# Editing a nanobody against a Chloroflexota cytotoxin

The target was a cytotoxin from Chloroflexota, possibly a single domain of it.

Target sequence: MKFRPIQTFWKAYADLPADIKEQARVAFRRFQDGVEHPPFHPLLRIRKMQGHSDIWEGHVNLQYVFTFHIEYDSETGEPTYIFRNIGTHDIYRRP

Starting nanobody: EVQLVESGGGLVQAGGSLRLSCVASGIDISKHWMAWYRQPPGNERDWVATIVDDETYYADSVKGRFTVSRDNAKNTLYLQMNSLEPEDTATYYCWDFWDDIWGQGTLVTVSS

Co-folded model of the target and the binder:
């Protein structure tokens, strides 16, 4: 199982306030655990985004969210979780 | 305890090359999300490059010029910087996402 952030995610993460960065790391540890040991932690509130067939959202807290999609290895079927963006709900314009 | 120590910074002419090193202790860097950031004088830290497993990612401003890599036997992260421009002048930091640990930084100055 692999987790891969893209350029947009890293730039957005770097711009987060320090306390939000810490909360995001807690959320991503919970995410990893939920992938390895289903189900996802309830506080993540993982769900597909409306209007997108392959983009998902999760929550850092009430105000901050992140987005991801899943790519599968064509030979092994192994999933890679691609973290796309993180920030306030404004990121829904660019998930 | 996790520690990251950068080295290799210095003064270089525009168009030149420089290789930065980040030696890690207390973690196995092959299992962590490792990144390089830079802080230009008087500005915020900007993301430069990331390595996760065998995949690398670059900010648009450095793509094609910078290469991030690691030597797992030495537990060391590298940033090869080619075709340096004055805009690349910054203190460069390595960073471990999972532990939120930064190095002290190494200063790179690119003169025109």
């Amino acid at each position: 199982m692999k987790f891969r952030p893209i350029q947009t995610f890293w730039k957005a993460y770097a711009d987060l306030p320090a306390d939000i960065k810490e909360q995001a790391r807690v959320a991503f540890r919970r995410f990893q655990d939920g992938v390895e040991h289903p189900p996802f932690h309830p506080l993540l509130r993982i769900r597909k985004m409306q209007g997108h067939s392959d983009i998902w959202e999760g929550h850092v807290n009430l105000q901050y969210v992140f987005t991801f999609h899943i790519e599968y290895d064509s030979e092994t079927g192994e999933p890679t979780y691609i973290f796309r963006n993180i920030g306030t709900h404004d990121i829904y314009r660019r998930p | 305890e996790v520690q990251l120590v950068e080295s290799g910074g210095g003064l270089v002419q525009a168009g030149g090359s420089l290789r930065l090193s980040c030696v890690a202790s207390g973690i196995d860097i092959s299992k962590h999300w490792m990144a390089w950031y830079r802080q230009p004088p008087g500005n915020e830290r900007d993301w430069v490059a990331t390595i996760v497993d065998d995949e690398t990612y670059y900010a648009d401003s450095v793509k094609g010029r910078f290469t991030v890599s690691r030597d797992n036997a030495k537990n060391t992260l590298y940033l090869q910087m080619n075709s340096l421009e004055p805009e690349d002048t910054a203190t460069y930091y390595c960073w471990d996402f999972w532990d939120d640990i930064w190095g002290q930084g190494t200063l790179v100055t690119v003169s025109s």

The nanobody lay across the target's N-terminal strand and neighboring helices. Its CDR2 covered the target's Arg4 and Pro5, while CDR3 reached Tyr13, Arg25, Phe28, Arg29 and Gln32. Residues from the CDRs and framework gathered around the target's Trp10.

All structures and binding effects here were computed, and none was measured in a laboratory. Numbering is sequential along each chain. Each mutant was built from, and compared with, the running best.

## Tyr57→Arg and Trp98→Tyr

Tyr57 lay against the target's Arg4, and Trp98 against its Phe28, Arg29 and Gln32. The mutant ranked about level with the start and was set aside. Its placement was uncertain, leaving the tie unexplained.

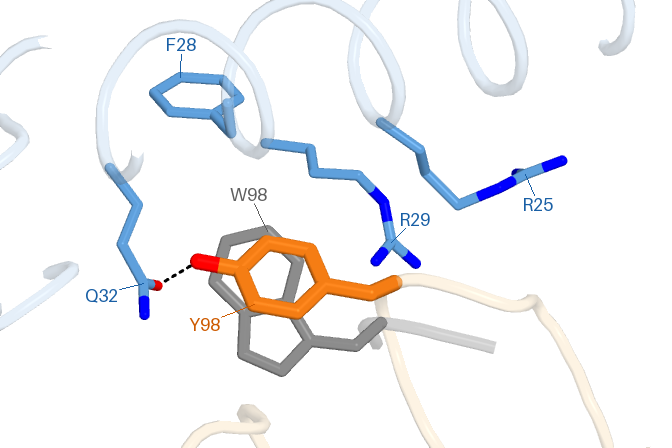
Trp98→Tyr near target Arg25, Phe28, Arg29 and Gln32, with the old side chain gray, the new one orange and target residues blue. Each close-up shows one of several predicted models, with close polar atoms joined by dashes; the text goes by what most predictions agree on, which may be fewer bonds.

## Val52→Leu and Asp100→Tyr

Val52 touched the target's Pro5, and Asp100 formed a salt bridge with its Arg25. Together the edits were expected to hurt. No reliable pose emerged, though removing the charge opposite Arg25 was a plausible cost.

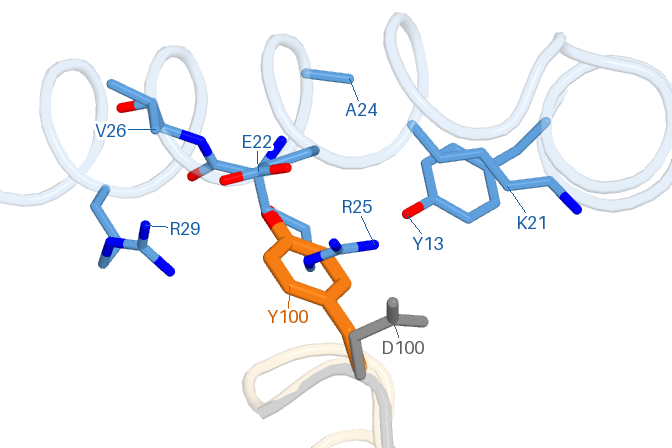
Asp100→Tyr, laid onto the earlier pose, near target Tyr13, Lys21, Arg25 and Arg29.

## Thr50→Glu and Trp98→Ser

Thr50 hydrogen-bonded to the target's Trp10, while Trp98 covered the helix around its Phe28. This mutant ranked lower and could not be placed with confidence. Glutamate may have been too long and charged for its site, or serine too small to replace an indole.

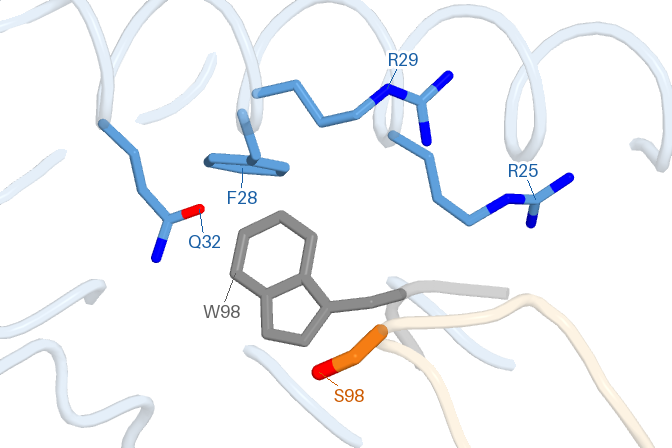
Trp98→Ser, overlaid on the earlier pose, with target Arg25, Phe28, Arg29 and Gln32.

## Asp53→Arg and Phe97→Tyr

Asp53 only grazed the target's Lys2, whereas Phe97 nestled among its Trp10, Tyr13, Arg25 and Phe28. The pair was predicted to weaken binding. Without a dependable structure, either a positive charge near Lys2 or a hydroxyl among the aromatic rings could have been responsible.

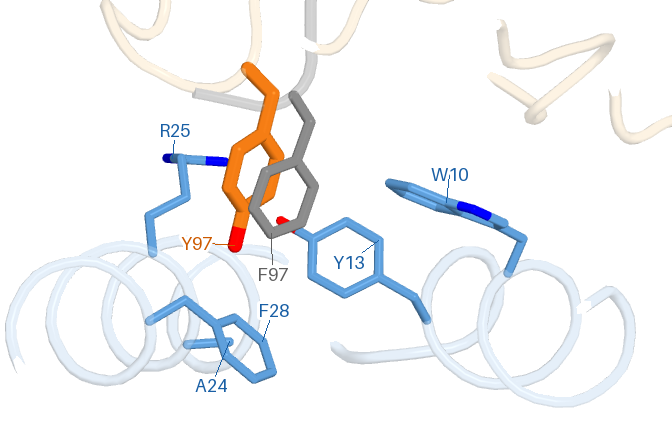
Phe97→Tyr among target Trp10, Tyr13, Ala24, Arg25 and Phe28.

## Phe97→Gln

Here Phe97 was changed alone, within the same largely aromatic patch of the target. Glutamine ranked lower. Its contacts were unresolved, but a polar amide probably suited those greasy surroundings poorly.

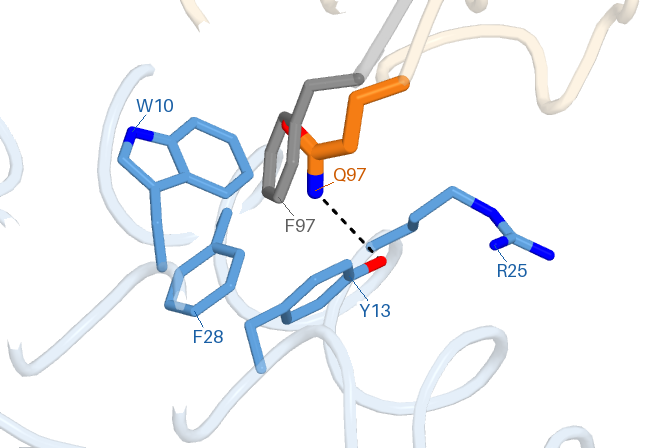
Phe97→Gln beside target Trp10, Tyr13, Arg25 and Phe28.

## Thr50→Tyr and Trp95→Phe

Both original residues touched the target's Trp10, and Trp95 also met its Tyr13. The combination was expected to hurt, and its binding mode remained unclear. Tyrosine may have crowded Trp10, or the smaller ring at 95 may have left a gap.

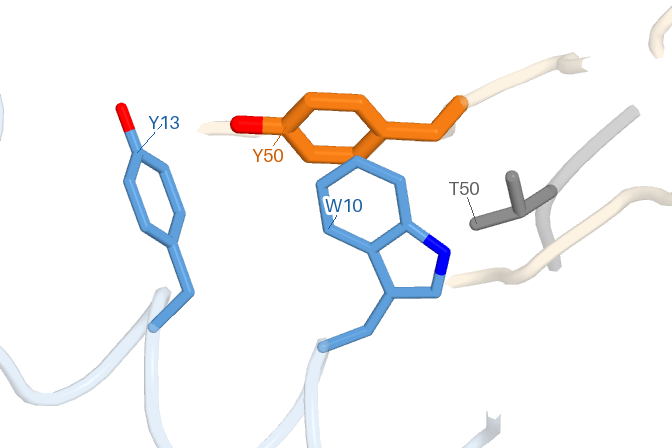
Thr50→Tyr with target Trp10 and Tyr13.

## Ala59→Gln

Ala59 had no consistent contact with the target. Glutamine left the ranking essentially unchanged, so the start remained the running best. No trustworthy pose showed whether the longer side chain found a partner.

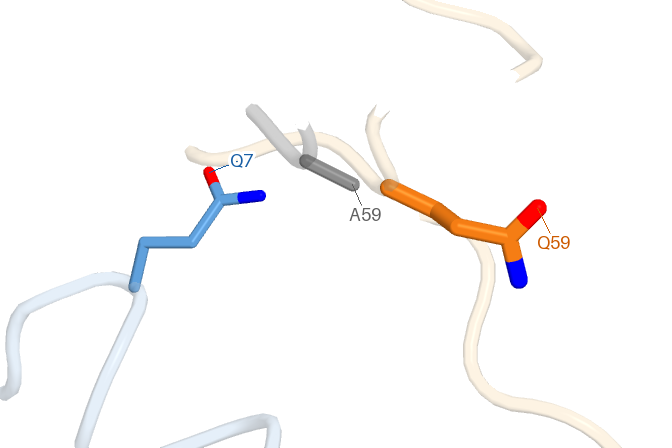
Ala59→Gln near target Gln7.

## Thr50→Ser and Glu55→Asp

Thr50 leaned on and hydrogen-bonded to the target's Trp10, and Glu55 rested against its Arg4. The mutant ranked far higher and became the running best.

Ser50 still touched Trp10, without the hydrogen bond, while Asp55 formed a salt bridge with the target's Lys2. Elsewhere, the binder's Asp46 paired with target Lys11, and Trp33 and Phe97 lost contact with Trp10. Trimming both side chains perhaps let the nanobody settle differently, although their contributions could not be separated.

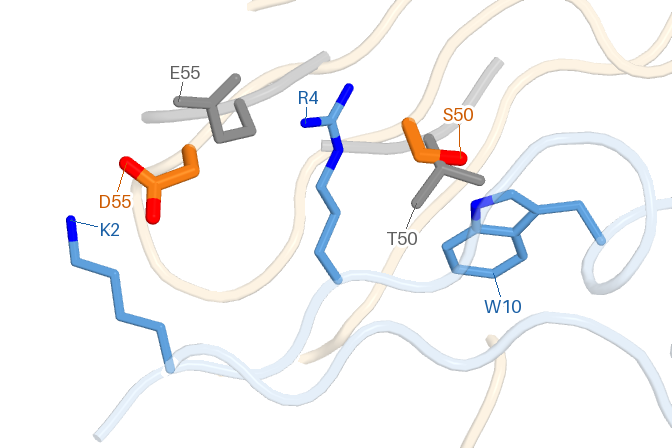
Glu55→Asp and Thr50→Ser with target Lys2, Arg4 and Trp10.

## Tyr57→Ser

Tyr57 had its ring against the target's Arg4. Serine was predicted to strengthen binding and was carried forward.

Ser57 only brushed the target's Arg4 and Pro5, but Asp55 switched its salt bridge from Lys2 to Arg4, and Ser50 gained a hydrogen bond to Trp10. The benefit was probably indirect, with the departing ring making room for these neighbors.

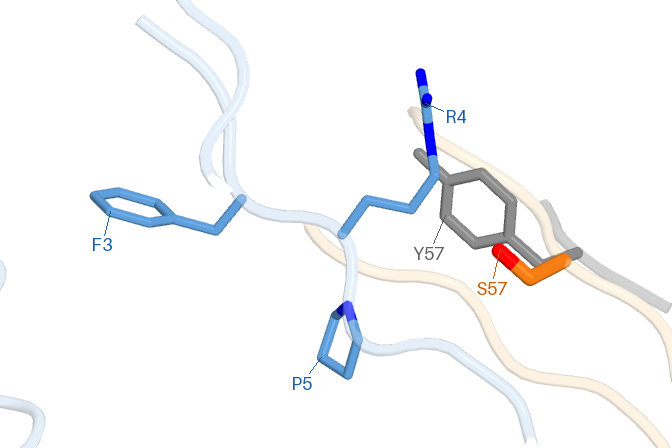
Tyr57→Ser beside target Phe3, Arg4 and Pro5.

## Ser50→Thr and Asp55→Ser

Ser50 was hydrogen-bonded to the target's Trp10, and Asp55 was paired with its Arg4. This mutant ranked lower.

Thr50 kept the hydrogen bond, whereas Ser55 touched Arg4 without a salt bridge. The binder's Tyr37 also lost its contacts with target Trp10 and Ala14, though Asp100 regained Arg25. The missing charge at 55 seemed the likelier cause, but the edits were not tested separately.

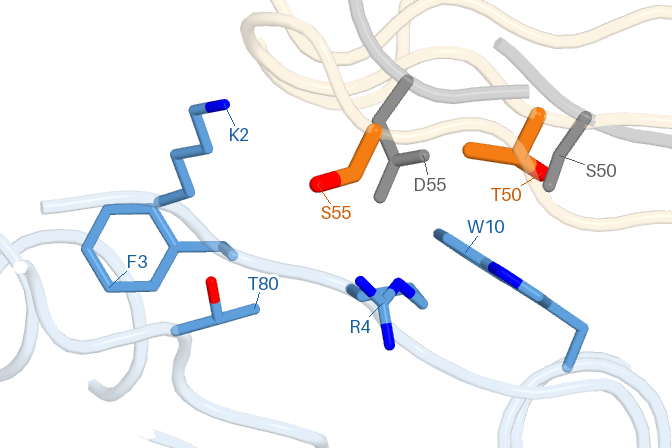
Asp55→Ser and Ser50→Thr with target Lys2, Phe3, Arg4, Trp10 and Thr80.

## Phe97→Leu and Asp100→Tyr

In the running best, Phe97 contacted the target's Trp10, Tyr13 and Phe28, and Asp100 paired with its Lys21. A large drop in binding was predicted, and no convincing pose was found. Leucine preserved the nonpolar character at 97, so the lost acid was a reasonable, unproven suspect.

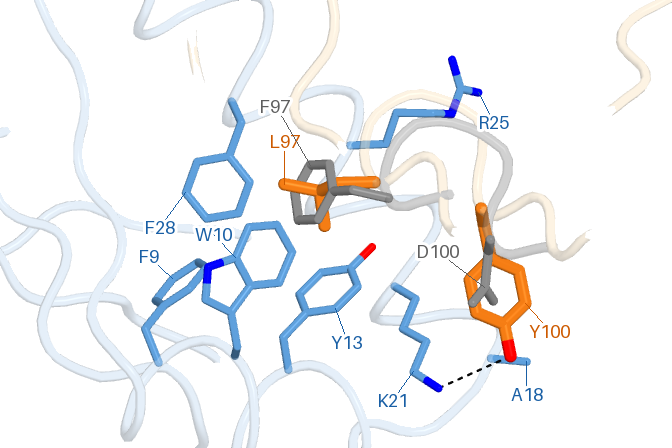
Phe97→Leu and Asp100→Tyr near target Trp10, Tyr13, Lys21, Arg25 and Phe28.

## Val52→Thr and Asp53→Val

Val52 now lay against the target's Trp10, and Asp53 had no lasting partner. These edits were expected to help, and both were kept.

Thr52 hydrogen-bonded to the backbone of the target's Phe3, and both new side chains packed against that residue. The binder's Asp54 bonded to the backbone of target Met1, and Trp33 reached Phe28 and Gln32, although Tyr37 and Asp60 lost contacts. Threonine resembles valine in shape but adds a hydroxyl, which likely helped fasten CDR2 to the strand while Val53 added nonpolar cover.

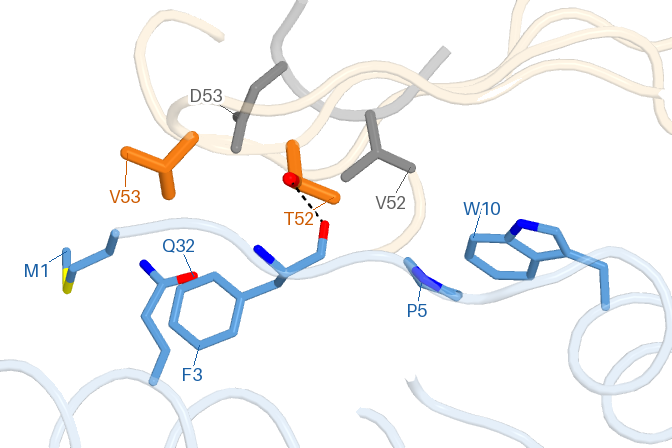
Val52→Thr and Asp53→Val with target Met1, Phe3, Pro5, Trp10 and Gln32.

## Ala59→His and Phe97→Val

Ala59 hardly reached the target's Gln7, while Phe97 touched its Trp10, Tyr13, Arg25 and Phe28. The mutant ranked higher and took over as the running best.

His59 lay against Gln7 and hydrogen-bonded to it. Val97 retained only Trp10 and Arg25, but the binder's Trp33 returned to Trp10 and Thr52 met Pro5. The new bond, a closer fit around compact valine, or both could explain the gain. Since glutamine at 59 had made no difference earlier, length and polarity alone were probably insufficient there.

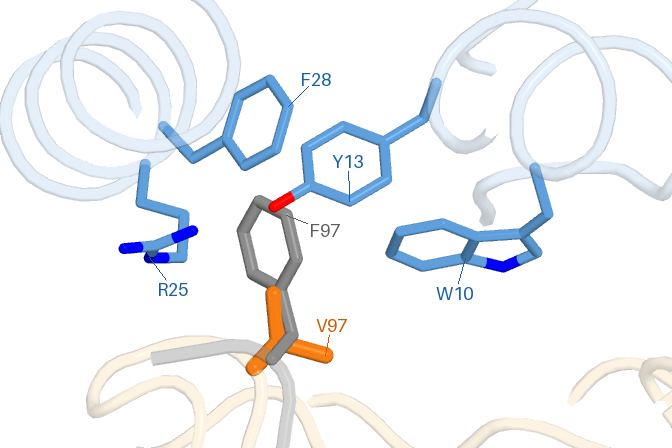
Phe97→Val among target Trp10, Tyr13, Arg25 and Phe28.

## Thr52→Ala and Asp55→Ala

Thr52 bonded to the backbone of the target's Phe3, and Asp55 touched its Lys2 and paired with Arg4. The double alanine mutant ranked far lower. It could not be reliably positioned, but alanine can make neither side-chain bond, so CDR2 presumably lost its hold on the strand.

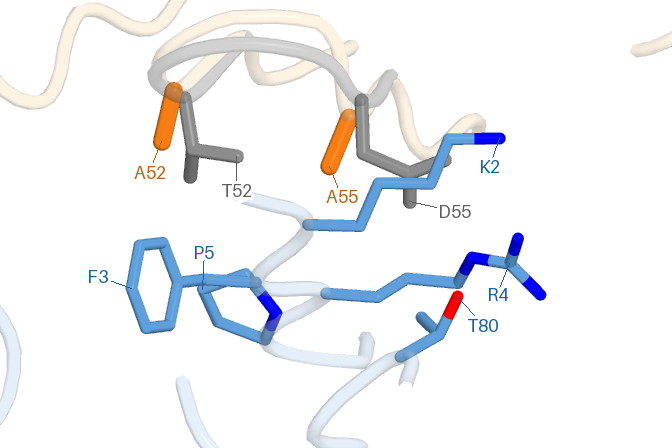
Asp55→Ala and Thr52→Ala, laid onto the earlier pose, near target Lys2, Phe3, Arg4, Pro5 and Thr80.

## Asp100→Thr

Asp100 was again paired with the target's Arg25. This single edit was predicted to weaken binding sharply. Although the pose was uncertain, the result suggested that the negative charge mattered, consistent with both mutants carrying tyrosine here.

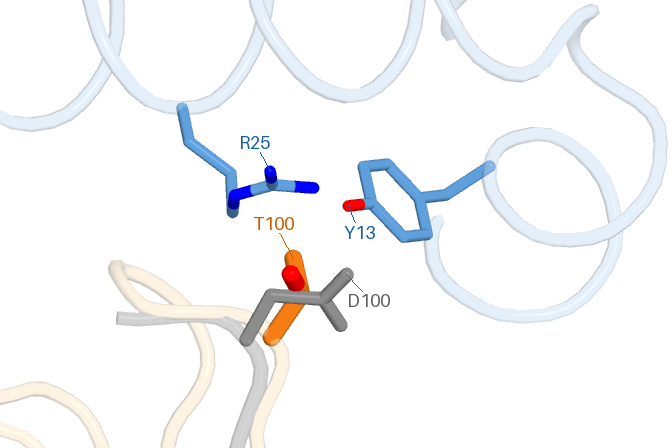
Asp100→Thr, overlaid on the earlier pose, with target Tyr13 and Arg25.

## Trp98→Met

Trp98 spread over the target's Phe28, Arg29 and Gln32, and its backbone hydrogen-bonded to Arg29. Methionine was expected to hurt.

Met98 reached the same residues but lacked the backbone bond. The binder's Asp99 gained a salt bridge with target Arg29, yet Trp33 left Trp10 and Asp54 sat near the like-charged target Glu78. A broad ring probably steadied this site better than a flexible chain, which also fitted the earlier paired results with tyrosine and serine.

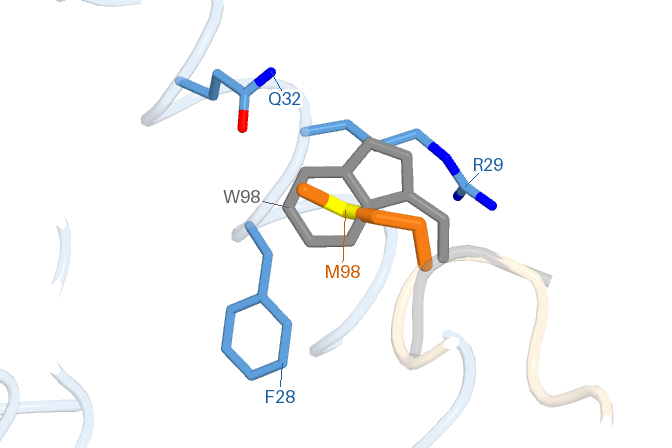
Trp98→Met against target Phe28, Arg29 and Gln32.

## The final design

The best design overall carried Thr50→Ser, Val52→Thr, Asp53→Val, Glu55→Asp, Tyr57→Ser, Ala59→His and Phe97→Val. It ranked far higher than the start, with a confidently predicted interface.

Final sequence: EVQLVESGGGLVQAGGSLRLSCVASGIDISKHWMAWYRQPPGNERDWVASITVDDTSYHDSVKGRFTVSRDNAKNTLYLQMNSLEPEDTATYYCWDVWDDIWGQGTLVTVSS

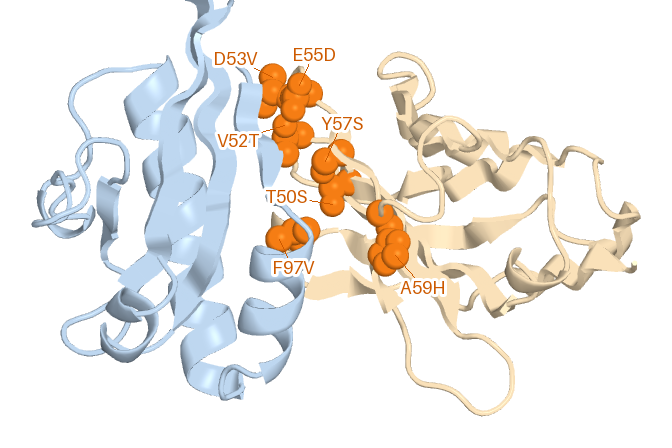
The final complex, with the target pale blue, the binder pale orange and side chains differing from the start as orange spheres.

## What this target wants from a binder

The predictions favored an aromatic core, with the binder's Trp33, Trp47 and Trp95 around the target's Trp10 and Trp98 over its Phe28 and Arg29. Beside that core, they favored a small hydroxyl at binder position 50 and a nonpolar residue at 97, where valine sufficed.

Along the target's N-terminal strand, the preferred binder had Thr52 bonding to the Phe3 backbone, nonpolar Val53 beside it and a small serine at 57, with His59 reaching Gln7. Aspartates at 55 and 100 complemented the target's Arg4 and Arg25.

The predictions argued against removing those acids, placing polar groups at 97, putting bulky or charged residues at 50, or giving up the aromatic ring at 98. Support was most direct for positions 57, 97, 98 and 100, where single edits shifted the ranking; the other preferences rested on paired edits or modelled contacts.